The target is a Bacillota acyltransferase, or possibly one domain of it: MRKIKLFQLMFFSNIKLMFIKFLNLNSVSYNYLSFINPKLKINIIGKRAKLTIGKKARIESGGSLRVSNGYISLGDFVDFKENTVIEANKGTVKIGNSVFLNRNCSIISCERIEIGEGTSLGANVLIYDHDHIYVREGSQPWNEIKSSPVIIGKNVWIGANTVILRGTKIGDNAVIAAGSVIKGEIPSHTLAYQERNTVFKEIS

The starting design is an 81-residue minibinder: SKEDEIELKILKALHQFFKDLTKFNKKEKKKYEKKDKAAGGKDPVIKLIIIIHQNLIDFAKNMFVNVGMLIEQLEAEMAAQ

Predicted complex (target, then binder):
Amino acid sequence: MRKIKLFQLMFFSNIKLMFIKFLNLNSVSYNYLSFINPKLKINIIGKRAKLTIGKKARIESGGSLRVSNGYISLGDFVDFKENTVIEANKGTVKIGNSVFLNRNCSIISCERIEIGEGTSLGANVLIYDHDHIYVREGSQPWNEIKSSPVIIGKNVWIGANTVILRGTKIGDNAVIAAGSVIKGEIPSHTLAYQERNTVFKEIS
Amino acid sequence: SKEDEIELKILKALHQFFKDLTKFNKKEKKKYEKKDKAAGGKDPVIKLIIIIHQNLIDFAKNMFVNVGMLIEQLEAEMAAQ
């Protein structure tokens, strides 16, 4: 009975979200027909923290959604595979409708990350809008953070093992080759790739 | 098919259950809202009970919509056969 099985998944997903909403006094908004794996870690910290999940979302296990005095907004029909980490630490992560995140993606904001509708991320893509900066003497020299928004357009394809650095802007319909390290502006309808040479040397 | 008819019957029963659960919690919420007003609007225990009923309303409404959509999908699949 395929529909009864879907009901069971929806029931446990909604139970989990109801419990999180109760413990966080309305900091969470979620919608019907969404599947949030019960083993997904969801942490809502601080009175200003907010999590919004659109309808028909699918989020697999092993990852986390963490909001610390920030905002995570997930659109309709998002599909996040296993071990996906999304974190808003005094920042905002806005993910548009129909965004696909393959396994082990990390999207961590201290200011603002936006991902447009229909964009797909390959496995192990990292997006950060900030850097921890080493400054001066003291016991906690890495506490300073510089940030700049990351804005990714609609229908972008980001190849596996890509790192998107703070301040990056990627236009609609761009394609980022696998294994890239991207900073700066990538125009719309553009393939970005970084040429490499393989050197062969016999080991003796 | 017979298996589809059994499944549809189960889904319709669940649909009615969440409708009734929504109605019950709306009634209880109103009851405790009146008690809160009569107590001066500052009783933290009464306010917590109101929040619990609101969360159950939200849950039951979502499940009512979810089961309704499953029923529509199953009926469409049965009609297409």
């Amino acid at each position: 009975m395929r529909k009864i099985k879907l009901f069971q998944l929806m029931f446990f997903s909604n139970i989990k979200l109801m419990f999180i909403k109760f413990l966080n006094l309305n900091s969470v908004s979620y919608n019907y027909l969404s599947f949030i794996n019960p083993k997904l870690k969801i942490n809502i910290i601080g009175k200003r923290a907010k999590l919004t999940i659109g309808k028909k979302a699918r989020i697999e296990s092993g990852g986390s959604l963490r909001v610390s005095n920030g905002y995570i907004s997930l659109g309709d029909f998002v599909d996040f595979k296993e071990n996906t980490v999304i974190e808003a630490n005094k920042g905002t992560v806005k993910i548009g409708n129909s965004v696909f995140l393959n396994r082990n993606c990390s999207i961590i904001s201290c200011e603002r990350i936006e991902i447009g509708e229909g964009t797909s991320l390959g496995a192990n893509v990292l997006i950060y809008d900030h850097d921890h900066i080493y400054v001066r003497e003291g016991s906690q020299p890495w506490n300073e953070i510089k940030s700049s928004p990351v804005i990714i357009g609609k229908n972008v394809w980001i190849g596996a093992n890509t790192v998107i650095l703070r301040g990056t802007k990627i236009g609609d319909n761009a394609v980022i080759a696998a294994g890239s390290v991207i900073k700066g502006e990538i125009p719309s309808h553009t393939l970005a790739y970084q040429e490499r040479n393989t050197v062969f040397k016999e080991i003796s | 098919s017979k298996e589809d008819e059994i499944e549809l019957k189960i889904l319709k029963a669940l649909h009615q259950f969440f409708k009734d659960l929504t109605k019950f919690n709306k009634k209880e919420k109103k009851k405790y809202e009146k008690k809160d007003k009569a107590a001066g609007g500052k009783d933290p225990v009464i306010k917590l009970i109101i929040i619990i009923h609101q969360n159950l309303i939200d849950f039951a409404k979502n499940m009512f919509v979810n089961v309704g959509m499953l029923i529509e999908q199953l009926e469409a699949e049965m009609a297409a056969q």

The site is a largely hydrophobic helical stretch of the target, including I4, F7, M10, F11, M18 and F22, with the loop residues M1, Y32 and L33 alongside. The binder meets it with two helices, the first carrying its residues 6 to 18 and the second its residues 48 to 77. All structures and binding effects here are computed, not measured. Each mutant is compared with the parent sequence, the best design up to that point.

What happens with L48I, V65I and L70Y? Predicted affinity decreases sharply. In the binder's second helix, L48 rests on target F22, V65 on target Y32, and L70 on target L6, F7 and M10. Tyrosine may be too bulky for that last spot, but the mutant has no reliable pose to show it.

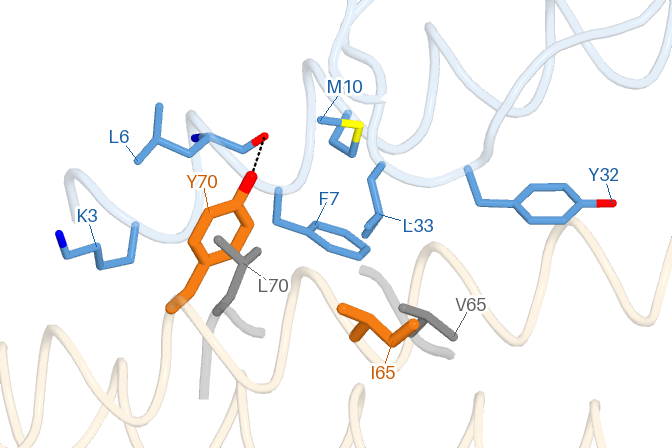
L70Y and V65I near target F7, M10 and Y32, with old side chains gray, new ones orange and target residues blue. Dashes in these pictures mark polar contacts in a single prediction; the text follows the consensus of the predictions, so the two can differ.

How does I52R with L70F fare? It is predicted to bind far more weakly, and its placement is uncertain. Arginine puts a charge where isoleucine touched target F22, while position 70 again receives a ring. Either could disturb hydrophobic packing.

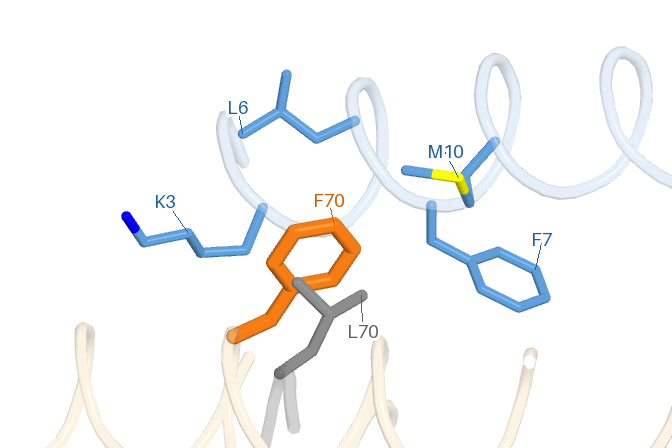
L70F beside target K3, L6, F7 and M10.

What do L11Y and N62L do? They are predicted to weaken binding greatly. Binder L11, in the first helix, lies against target I4, while N62 only grazes target N14, Y30 and Y32. Tyrosine adds bulk and leucine removes a polar amide, but their new contacts cannot be trusted.

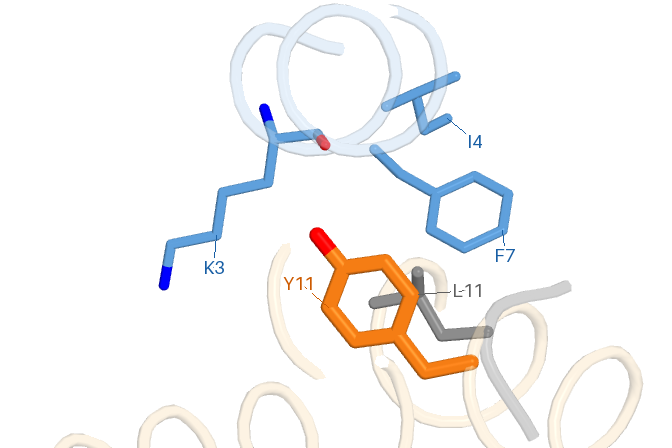
L11Y beside target K3, I4 and F7.

What follows from I6T and M63F? The pair is predicted to be very harmful, leaving no dependable pose. Threonine offers target M1 less hydrophobic surface than isoleucine did. Binder M63 nestles among target F7, M10, F11 and N14, where a flexible chain may fit better than a rigid ring.

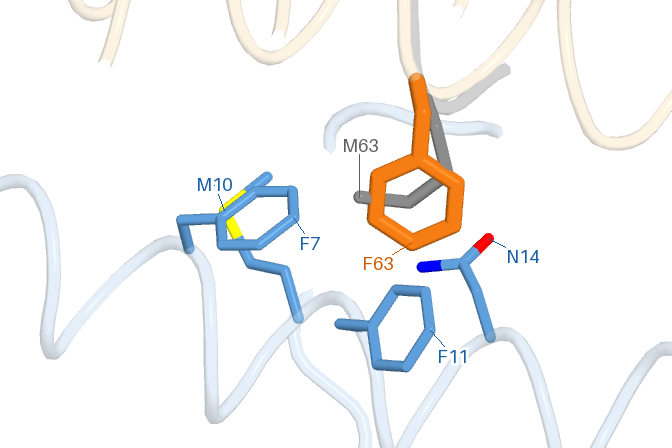
M63F among target F7, M10, F11 and N14.

How does the binder respond to L11W, F59Y and N66V? Predicted affinity falls steeply, and the complex is unresolved. Tryptophan enlarges the residue facing target I4, and tyrosine adds a hydroxyl where F59 met target F11, N14, I15 and M18. Valine, a poor helix former, replaces an asparagine that touched target M10 and Y32 and hydrogen-bonded to the target L33 backbone.

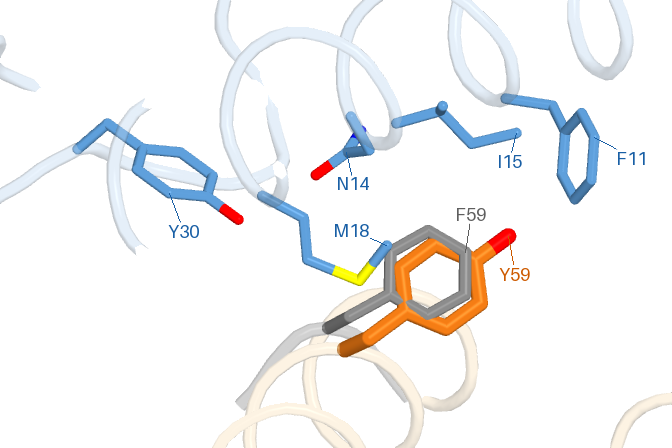
F59Y near target F11, N14, I15 and M18.

What is the effect of L48I with N62Q? This mutant is predicted to bind more weakly. Isoleucine shifts the branch point of the side chain facing target F22, and glutamine lengthens the amide near target Y32. Without a trustworthy pose, the contacts do not explain the loss.

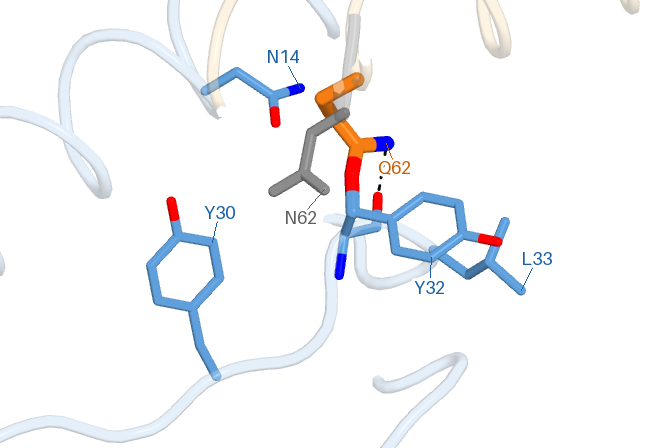
N62Q near target N14, Y30, Y32 and L33.

What about E7A and N62S? Predicted affinity decreases, with no clear binding mode. Binder E7 hydrogen-bonds to the backbone of target R2, K3 and I4, capping the start of the target helix. Alanine cannot do this, a plausible cause, although the shorter side chain at 62 may also matter.

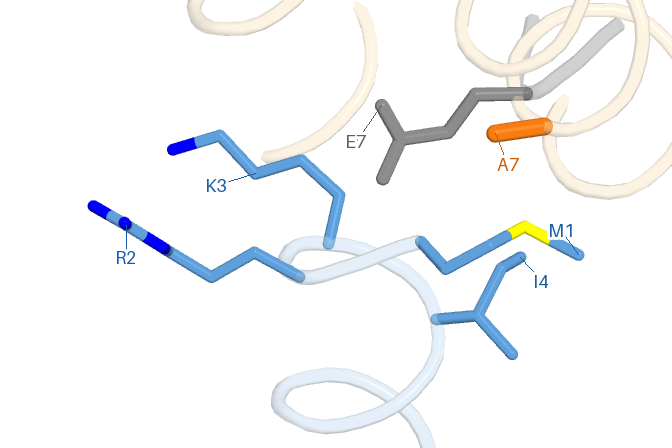
E7A beside target M1, R2, K3 and I4.

Where do E7K, M69S and L70Q lead? They are predicted to weaken binding severely, and the pose is doubtful. Lysine cannot accept the hydrogen bonds E7 did, and it brings positive charge toward target R2 and K3. The other substitutions put polar groups where M69 covered target L33 and L70 covered target F7.

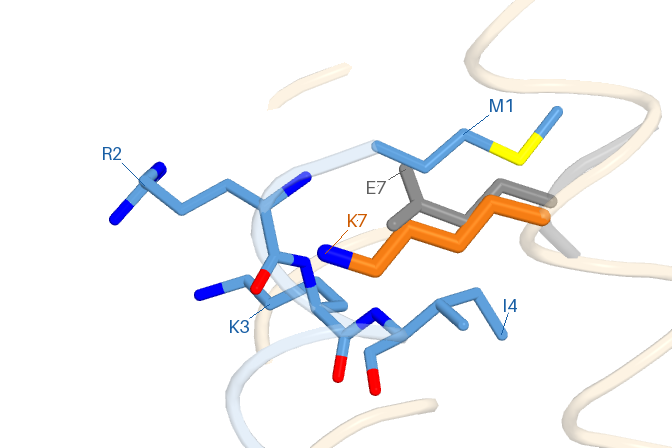
E7K, laid onto the parent's pose, near target M1, R2, K3 and I4.

What does I6V with N62Q do? The combination is predicted to be harmful. Valine trims the side chain touching target M1, and glutamine again extends position 62. No convincing complex emerges to tell these effects apart.

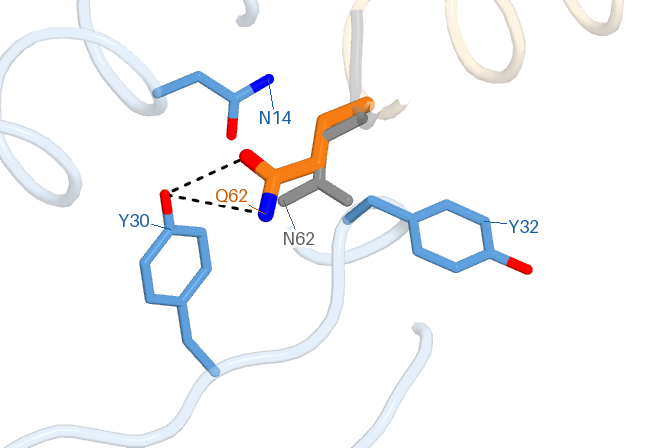
N62Q beside target N14, Y30 and Y32.

How do N62M, M63F and V65I fare together? Predicted affinity drops heavily. All three add bulk to one stretch of the second helix, facing target N14 and Y32. Crowding is possible, but the pose is too uncertain to confirm it.

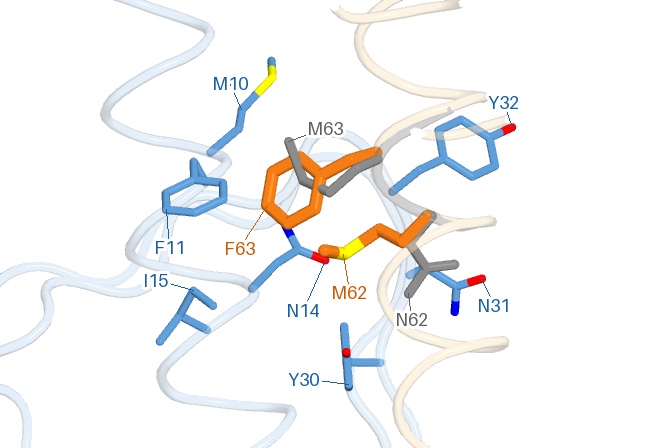
M63F and N62M, laid onto the parent's pose, near target M10, F11, N14 and Y32.

What comes of N55L, V65E and V67A? The mutant is predicted to bind more tightly and becomes the parent sequence. N55 only brushed the target, whereas L55 packs against target M18, K21 and F22, probably burying more hydrophobic surface. E65 reaches target L33 as well as Y32, and the smaller A67 still touches target F7. Elsewhere, binder N62 gains a hydrogen bond to target N14, L70 reaches target K3, and I52 leaves target F22. The three substitutions share the credit.

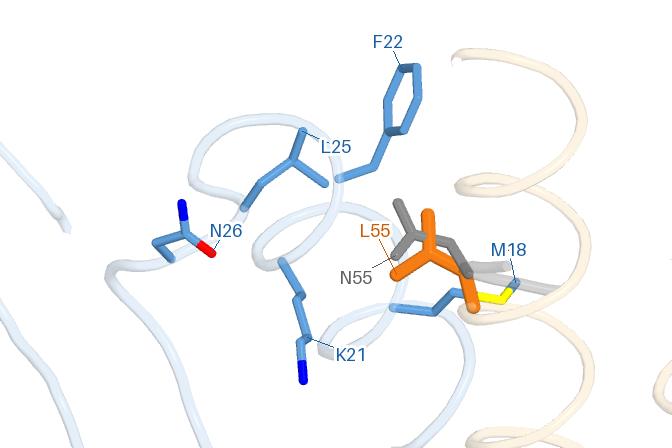
N55L beside target M18, K21, F22 and L25.

What do I6P, E7K and M63A do to this parent? They are predicted to be very harmful, and no credible pose remains. Proline may distort the first helix near target M1, lysine again removes the capping carboxylate, and alanine gives up most of the side chain that lay against target F7 and F11.

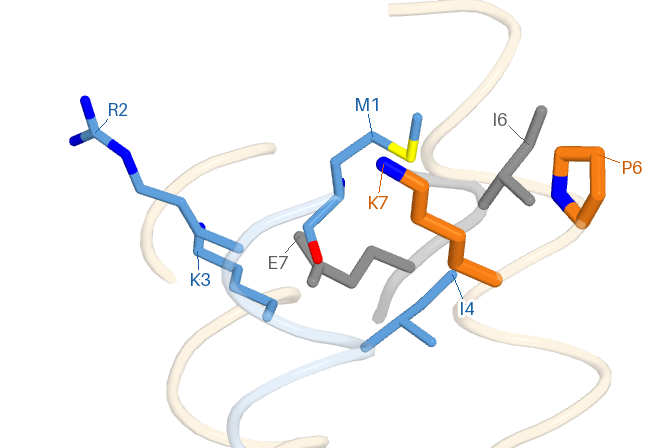
E7K and I6P near target M1, R2, K3 and I4.

What happens with N62Q, M63F and E65F? Predicted binding is much weaker, with an unreliable pose. Glutamine may misplace the amide that now hydrogen-bonds to target N14 and the Y32 backbone, and a ring replaces the glutamate beside target Y32 and L33. Every mutant containing M63F has fared badly, though always alongside other substitutions.

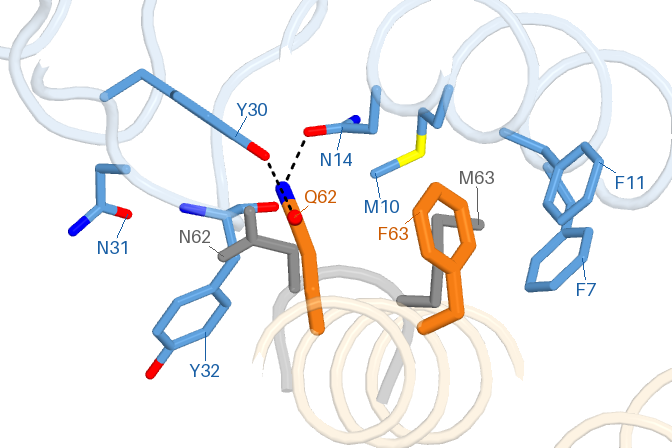
N62Q and M63F near target F7, M10, F11, N14 and Y32.

How does the set L55A, E65K and E77Q fare? Predicted affinity decreases greatly. A55 loses target K21 and F22 and scarcely reaches M18. K65 keeps target Y32 but loses L33, and neutral Q77 forfeits the salt bridge to target K3. Binder I52 regains target F22, while L70 slips off target L6. Lost packing and a less favorable charge probably both contribute.

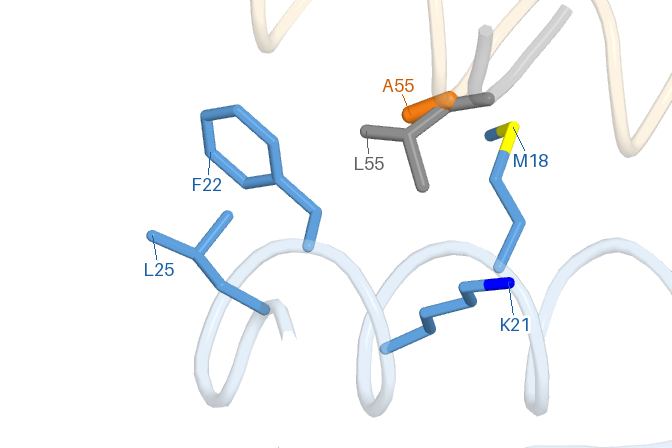
L55A beside target M18, K21, F22 and L25.

What is the result of F59L with N66L? The pair is predicted to strengthen binding and is carried forward. L59 keeps target N14, I15 and M18 but gives up F11. N66 touched only target M10 in this parent, while L66 also reaches target F7, suggesting that leucine suits this hydrophobic patch. Binder E65 gains a hydrogen bond to target Y32, and L74 meets target K3. The gain comes despite losing the N62 hydrogen bond to target N14 and the contacts of L55 with target K21 and M63 with target M10.

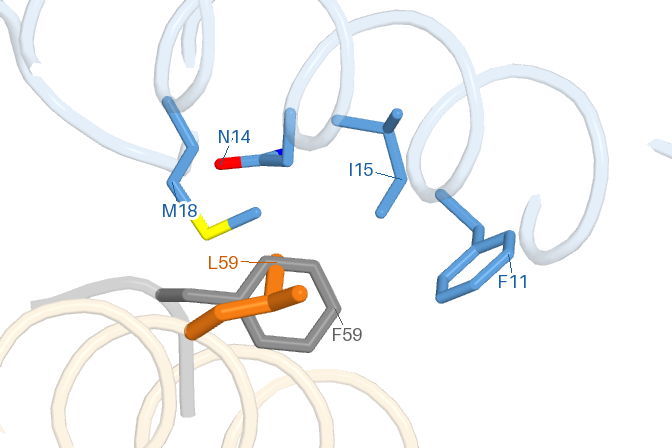
F59L near target F11, N14, I15 and M18.

What do H15L and N25L do? Predicted affinity increases, and both are kept. Neither of these positions in the binder's first helix touches the target steadily before or after, so contacts do not explain the gain. Leucine favors helices and may stabilize the binder itself.

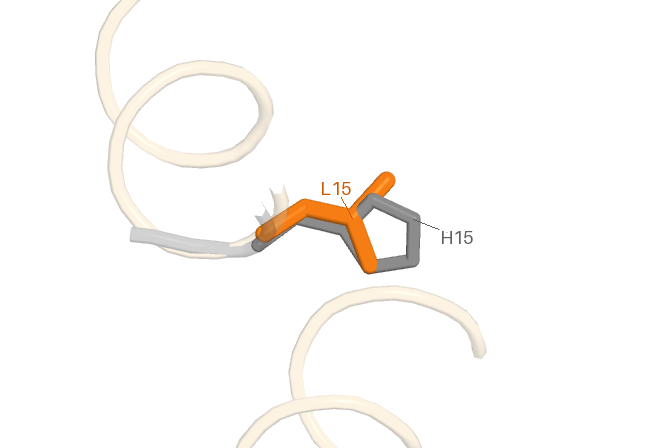
H15L, with no target residue close enough to be drawn.

The best design combines H15L, N25L, N55L, F59L, V65E, N66L and V67A. It has a confidently modelled interface and is predicted to bind far more tightly than the start: SKEDEIELKILKALLQFFKDLTKFLKKEKKKYEKKDKAAGGKDPVIKLIIIIHQLLIDLAKNMFELAGMLIEQLEAEMAAQ

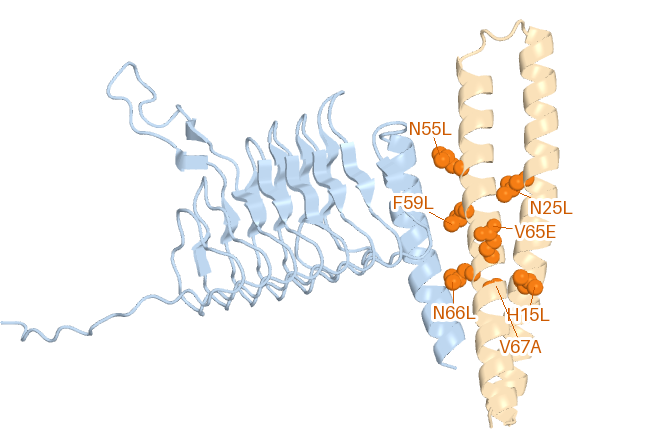
The final complex, with the target pale blue, the binder pale orange and the substituted side chains as orange spheres.

For this target, the predictions favor a hydrophobic binder face edged with acidic residues. Binder L55 and L59 cover target M18, with L48 and I52 on target F22. Binder M63, L66, A67 and L70 surround target F7, joined by L14 and F18, while I6, I10 and L11 cover target M1 and I4. At the edges, binder E7 caps the target helix, E77 pairs with target R2 and K3, and N62 and E65 meet target Y32. Leucine is also favored at binder positions 15 and 25, away from the interface.

The predictions disfavor aromatic rings at binder positions 11, 63 and 70, lysine at 7 or 65, alanine at 55 or 63, and replacing N62. Because every mutant carries several substitutions, these preferences are inferred from combinations and are not established for any single position.